# Editing a minibinder against a Strongyloidea UBX domain-containing protein

A phenylalanine next to a proline in a loop is the landmark of this site on the target, a UBX domain-containing protein from Strongyloidea. Nearby lie arginine-bearing strands and another loop with its own phenylalanine.

Target sequence: MEQQEREYRESEERDRALIAERRRQREQKEEEQRMQKEQETERAAKEAERMKGLRELRDEFINNSRSDDYNGEDSIRVLVRYPSGETSQHRFSPRESVKNLFEVVFAKPCCPWFFEAYYGFPRAKLNFCSYRYHELLSDFRLSQNQDTEPWEVPKTFEELGISFSLTVYISDVEN

Starting minibinder, 73 residues: SSFFASNLSEEEYERYVARMLRIALEQFEKSVEANPGVSEEEIEEGVRETIDDTLYIAYSDDEEAIFKFLKLQ

Predicted structure:
């Protein structure tokens, strides 16, 4: 009689402990799934906001980009080569900021959303983007666990030592 | 017929291209002098790229730009 009651209680306690452990495991799994879904939703929202910012910026430049090439004797002839194989050509005063080149480049449909530009010999990164674009690109790089750099105020063509012509190579950061 | 060369002679165009190449190669040479560590292979590729890009620009320029450039030289 006493031994049978003890064995029954011990079996019941083991069963309760097993049920409690399964409940904790299920609750932990459900919490992990909920957290993962929340993270995915937040990531998608950040990506959408970033793309909205990029589209707005491109539309701004399409609507407000310079309409005329500079035709002075000291004009800088710029050839831009896009990843698609397309090209564009522009003429600038040496006293203009290279940001004016960024604006006409980013306005092109063939320009990637996330890009870097390279120029010169030896080839170097061209720091020509607006602060707003730098923020959007940095946000993208952070989302990809990549390092970012501080923004550099765009120089003039003259300050970069460009006196005649320039070829700029556009590189897609996503590919 | 001369649909495609109305205001420019072949000689004027060749002179334009030659001056464009001369100036672009002089600029490239200064870059090489400023960077003595660059390999001979990189220099050869840079010369080729300079020539190719300069020709591309020259063939794309309109006649007014060409005439202005030639008059000032």
């Amino acid at each position: 009689m006493e031994q049978q009651e003890r064995e029954y209680r011990e079996s019941e306690e083991r069963d309760r402990a097993l049920i409690a452990e399964r409940r904790r495991q299920r609750e932990q799994k459900e919490e992990e799934q909920r957290m993962q879904k929340e993270q995915e939703t937040e990531r998608a929202a950040k990506e959408a906001e970033r793309m909205k910012g990029l589209r707005e910026l491109r539309d701004e430049f399409i609507n407000n980009s310079r309409s005329d090439d500079y035709n002075g004797e000291d004009s800088i002839r710029v050839l831009v080569r896009y990843p698609s194989g397309e090209t564009s050509q522009h003429r600038f005063s040496p006293r203009e900021s290279v940001k004016n080149l960024f604006e006409v480049v980013f306005a092109k449909p063939c320009c990637p959303w996330f890009f870097e530009a390279y120029y010169g010999f030896p080839r170097a990164k061209l720091n020509f983007c607006s602060y707003r674009y730098h923020e959007l690109l940095s946000d993208f790089r952070l989302s990809q666990n990549q390092d970012t750099e501080p923004w550099e105020v765009p120089k003039t063509f003259e300050e970069l030592g460009i006196s005649f012509s320039l070829t700029v190579y556009i590189s897609d950061v996503e590919n | 017929s001369s649909f495609f060369a109305s205001n420019l002679s072949e000689e004027e165009y060749e002179r334009y291209v030659a001056r464009m190449l001369r100036i672009a190669l002089e600029q490239f040479e200064k870059s090489v002098e400023a960077n003595p560590g660059v390999s001979e292979e990189e220099i050869e590729e840079g010369v080729r790229e300079t020539i190719d890009d300069t020709l591309y620009i020259a063939y794309s320029d309109d006649e007014e730009a060409i005439f202005k450039f030639l008059k000032l030289q």

The binder's first helix touches target Phe121 and Phe164, its second lies against the strands, and its third reaches target Phe164 and Glu73. Each trial edits the incumbent, the best design so far. Structures and effects alike come from a model's assessment of the interface, not from measurement.

## Trial 1

The variant with Phe28 to Ile and Glu42 to Met is predicted to bind the target worse. Both original binder residues rest against target Phe121. Ile28 still does, while Met42 only grazes it. Losing an aromatic partner for that ring may be the cost, but the edits are not separated.

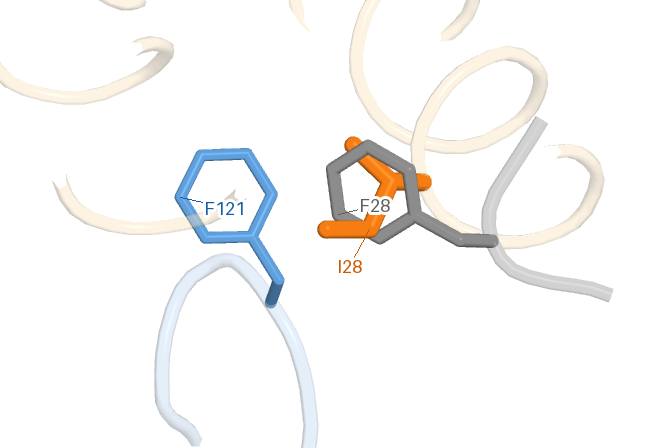
Phe28 to Ile beside target Phe121, with the old side chain gray, the new one orange and the target blue. Each close-up shows one of several predicted models, with close polar atoms joined by dashes; the text goes by what most predictions agree on, which may be fewer bonds.

## Trial 2

Glu26 to Ala with Leu72 to Ser leaves about an equally good binder in the prediction, so the incumbent stays. Binder position 26 has no steady target contact, and Ser72 meets target Glu73 as leucine does. Binder Gln27 loses its hydrogen bonds to the backbone of target Phe164 and Ser165, which suggests those are dispensable.

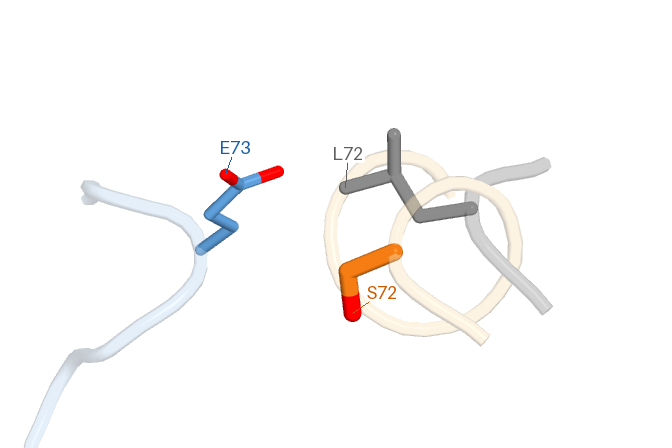
Leu72 to Ser beside target Glu73.

## Trial 3

Here's what Asp61 to Trp does to this binder: it lowers predicted affinity. The aspartate, in a binder loop, forms salt bridges with target Arg77 and Arg91, whereas tryptophan just leans on Arg77. A bulky neutral ring probably suits this basic patch poorly, particularly with no other acid taking over.

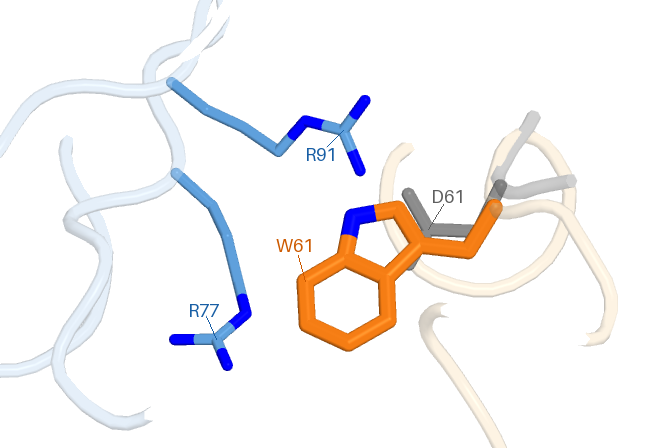
Asp61 to Trp with target Arg77 and Arg91.

## Trial 4

Changing Glu42 to Leu is expected to make binding little different, and the incumbent stays. This second-helix position goes from resting against target Phe121 to brushing it. That contact appears to matter little, which hints that position 28 is behind the loss in trial 1.

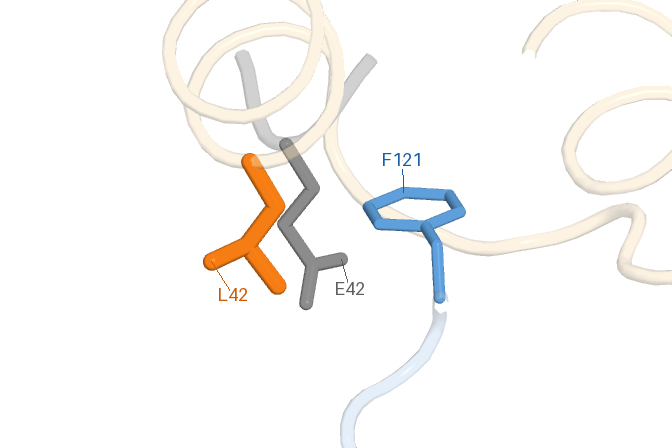
Leu replacing Glu42 near target Phe121.

## Trial 5

Next is Gln27 to Leu, and predicted affinity worsens sharply. From the first helix, the glutamine hydrogen bonds to target Ser163 and the backbone of Phe164 and Ser165. Leucine's side chain cannot hydrogen bond, a plausible cause, though the variant cannot be placed reliably enough to read its contacts.

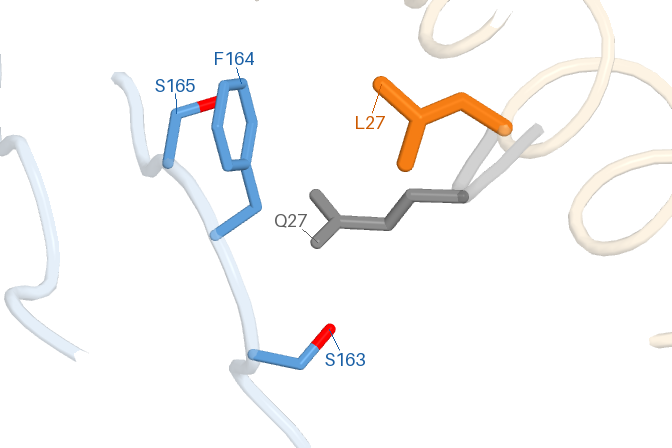
Gln27 to Leu, laid onto the earlier design's pose, with target Ser163, Phe164 and Ser165.

## Trial 6

Asn35 to Gln comes out as probably looser than the incumbent in the model. Either amide in this binder loop touches target Pro122. Elsewhere, binder Gln27 loses its hydrogen bonds to target Ser163 and Phe164, and binder Ser31 leaves target Phe121, so the longer side chain may nudge the first helix.

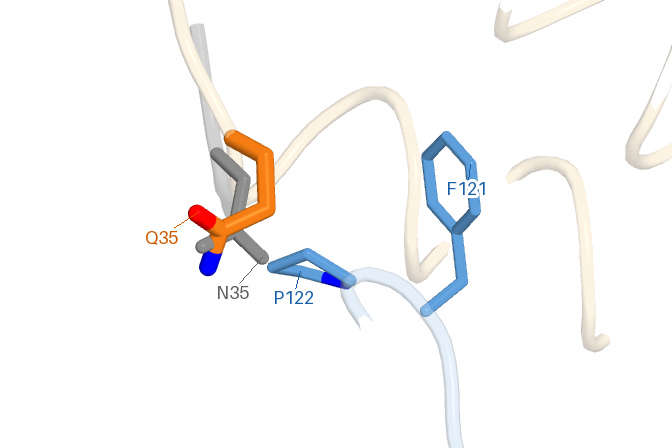
Asn35 to Gln with target Phe121 and Pro122.

## Trial 7

The variant with Phe28 to Trp and Ile57 to His is predicted to bind far worse. In the incumbent, Phe28 meets target Phe121 and Ile57 lies against target Arg77 and Leu79. No trustworthy pose emerges, so contacts cannot say whether the larger ring or the more polar histidine is responsible.

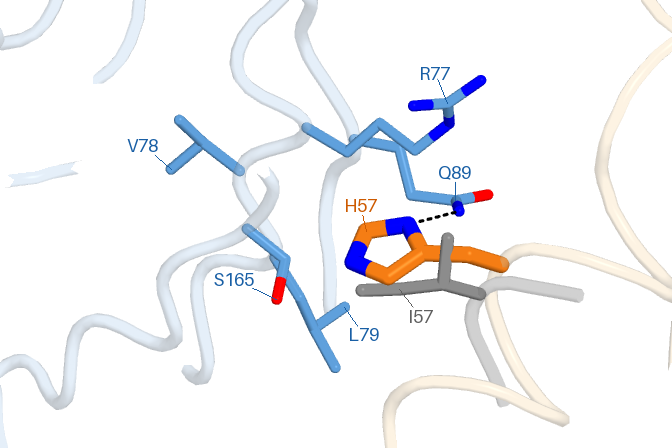
Ile57 to His among target Arg77, Leu79, Gln89 and Ser165.

## Trial 8

Met20 to Phe with Tyr56 to Gln leaves a much weaker binder, as modelled. Binder Met20 normally fits against target Arg77 and Phe164, while binder Tyr56 covers target Leu79 and hydrogen bonds to Thr87. The variant's placement is uncertain, and neither edit can be blamed alone.

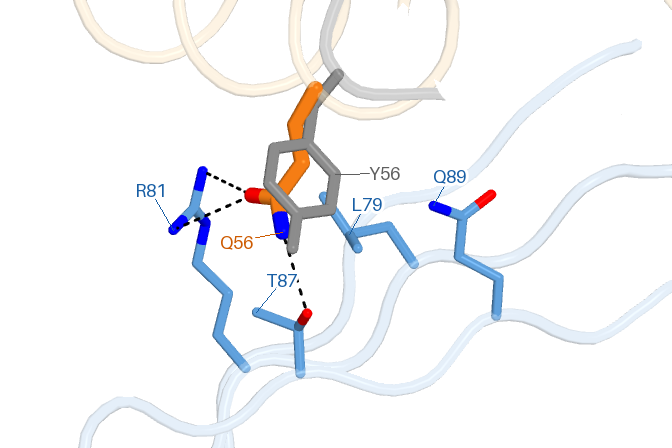
Tyr56 to Gln with target Leu79, Arg81, Thr87 and Gln89.

## Trial 9

Here's what Asp53 to Asn does: it raises predicted affinity, and the edit is carried forward. This second-helix residue keeps its packing against target Leu79 and Thr167 and its hydrogen bonds to Thr167 and Tyr169. Its salt bridge to target Arg81 becomes a hydrogen bond. A neutral amide may be cheaper to bury here than a carboxylate. Binder Gln27 also shifts its backbone bonding from target Phe164 and Ser165 to Ser163.

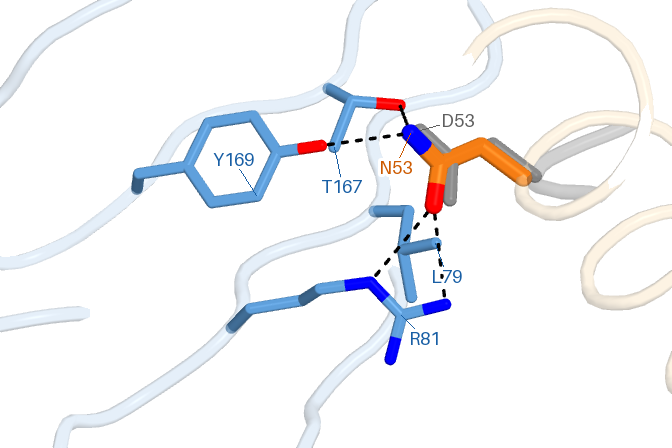
Asp53 to Asn with target Leu79, Arg81, Thr167 and Tyr169.

## Trial 10

Adding Tyr56 to Thr and Ala65 to Ser is expected to tighten binding, and both join the incumbent. Thr56 gives up target Thr87, keeps Leu79 and hydrogen bonds through its own backbone to Gln89. Binder Asp52 gains a salt bridge with target Arg81, perhaps because the smaller residue makes room. Binder position 65 only skims target Arg91 either way, though its share is not isolated.

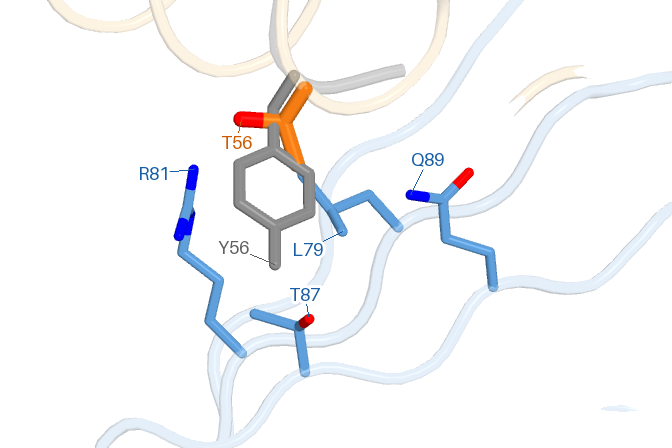
Tyr56 to Thr with target Leu79, Arg81, Thr87 and Gln89.

## Trial 11

With Val47 to Ala and Asp61 to Glu, computed affinity improves, and both are kept. Binder position 47 makes no steady contact before or after. Glu61 retains the salt bridges to target Arg77 and Arg91, while binder Glu42 slips off target Phe121. Longer reach at 61 could help, but the contacts do not explain the gain.

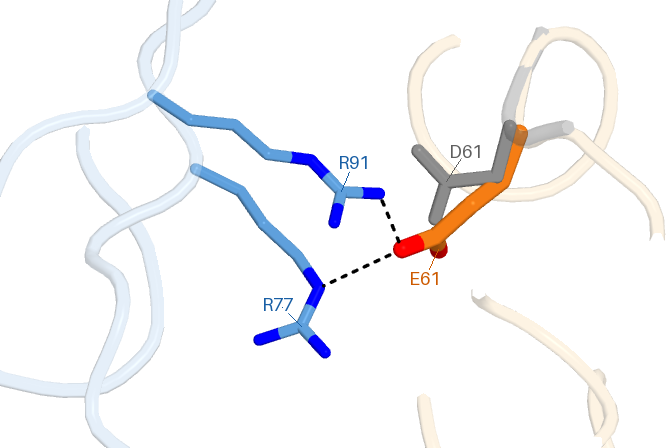
Asp61 to Glu with target Arg77 and Arg91.

## Trial 12

Gln27 to Asp with Ile57 to Arg is modelled as probably looser than the incumbent. Asp27 loses hold of target Ser163. Arg57 adds hydrogen bonds to target Ser165, Thr167 and the Leu166 backbone, but binder Glu61 loses its salt bridge to target Arg77. Those losses, or a positive charge beside Arg77, may outweigh the new bonds.

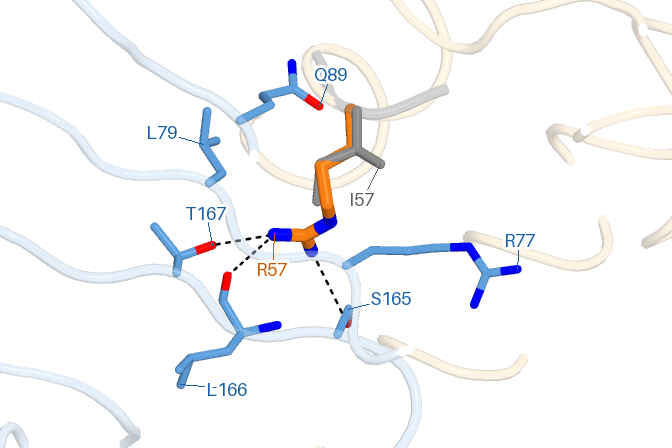
Ile57 to Arg with target Arg77, Leu79, Ser165, Leu166 and Thr167.

## Trial 13

The Glu61 to Thr variant is predicted to bind about equally, so Glu61 stays. Threonine drops the salt bridges to target Arg77 and Arg91 and makes no lasting contact, but binder Asp62 now pairs with Arg91. The neighbouring acid may compensate, something not seen with tryptophan in trial 3.

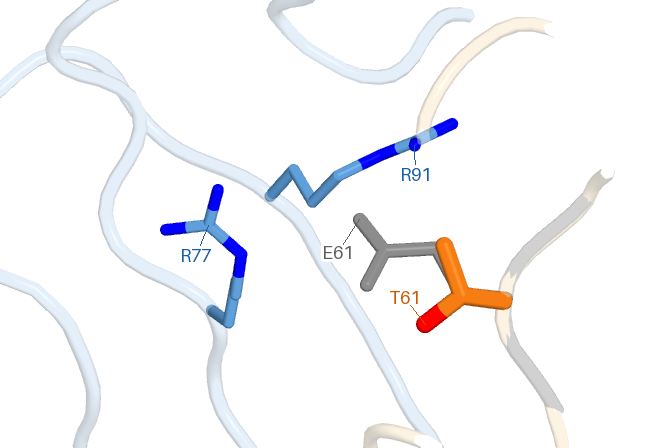
Glu61 to Thr with target Arg77 and Arg91.

## Trial 14

Phe28 to Trp with Ser60 to Gln leaves a weaker binder in the prediction. Trp28 still meets target Phe121, but binder Val32 no longer does. Gln60 keeps the serine's hydrogen bond to target Gln89 and adds packing there. The larger ring may crowd the cluster around Phe121, although Gln60 could contribute.

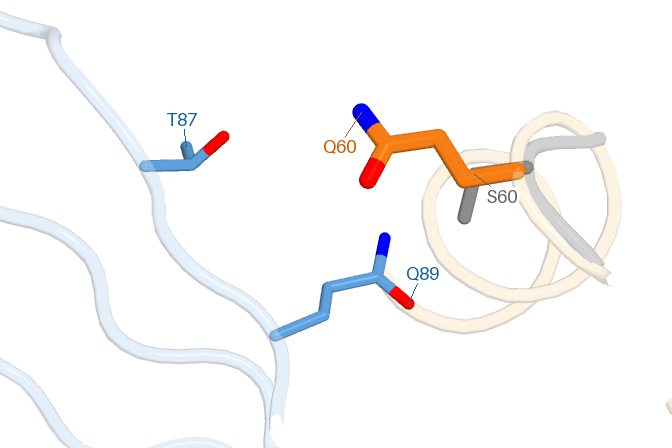
Ser60 to Gln with target Thr87 and Gln89.

## Trial 15

With Asn35 to Leu and Glu49 to Leu, computed affinity worsens. Leu35 touches target Phe121 as well as the original Pro122, while Leu49 trades a salt bridge with target Arg123 for glancing contact with Arg123 and Tyr169. The lost charge pair is a plausible cause, though untested alone.

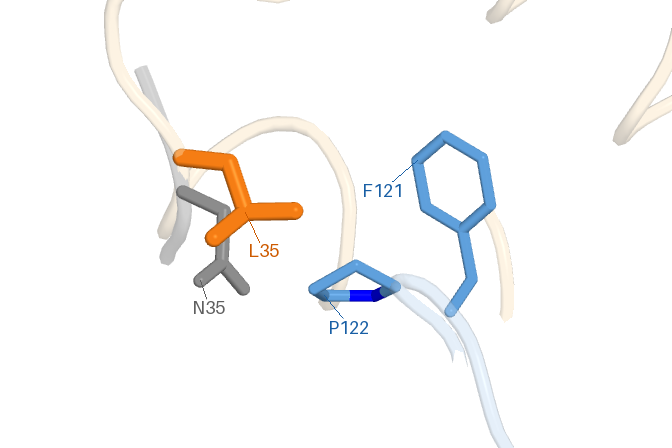
Asn35 to Leu with target Phe121 and Pro122.

## Trial 16

Adding Phe28 to Trp and Ile57 to Leu is expected to weaken binding. Trp28 stays on target Phe121, and binder Val32 again loses that contact. Leu57 keeps target Arg77 and Leu79 and reaches Gln89, but binder Glu61 no longer pairs with Arg77. Either disturbance could account for the drop.

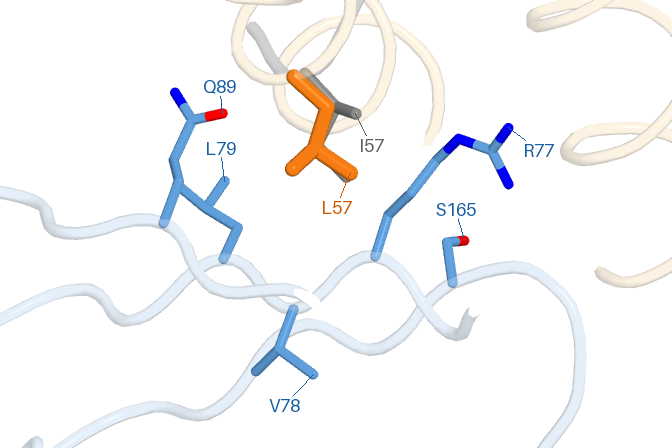
Ile57 to Leu among target Arg77, Leu79, Gln89 and Ser165.

## What this target wants from a binder

The best design is the incumbent from trial 11, carrying Val47 to Ala, Asp53 to Asn, Tyr56 to Thr, Asp61 to Glu and Ala65 to Ser. It is predicted to bind far better than the start, with a confidently modelled interface.

Final sequence: SSFFASNLSEEEYERYVARMLRIALEQFEKSVEANPGVSEEEIEEGARETIDNTLTIAYSEDEESIFKFLKLQ

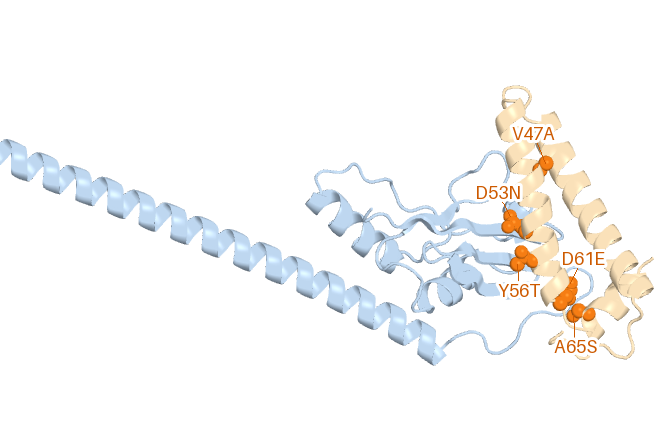
The final complex, with the target pale blue, the binder pale orange and side chains that differ from the start as orange spheres.

Against the target's strands, the predictions favor a neutral amide at binder position 53, the only gain traced to a single edit. Thr56 and Ile57 accompany it on target Leu79. Acids suit the surrounding arginines: binder Glu49 for target Arg123, Asp52 for Arg81, and an acid at 61 or 62 for Arg91.

At the target's loops, the predictions favor binder Gln27 hydrogen bonding to Ser163, and binder Phe28, Ser31, Val32, Asn35 and Val38 gathered around Phe121 and Pro122. Hydrophobic binder residues Met20, Ile23 and Phe69 cover target Phe164. Binder positions 26, 42 and 72 look tolerant.

The predictions argue against Leu27, Gln35 and Trp61 in the binder. Every variant replacing Met20, Phe28, Glu49 or Ile57 also fares worse, although each carries a second edit, so that warning is less certain.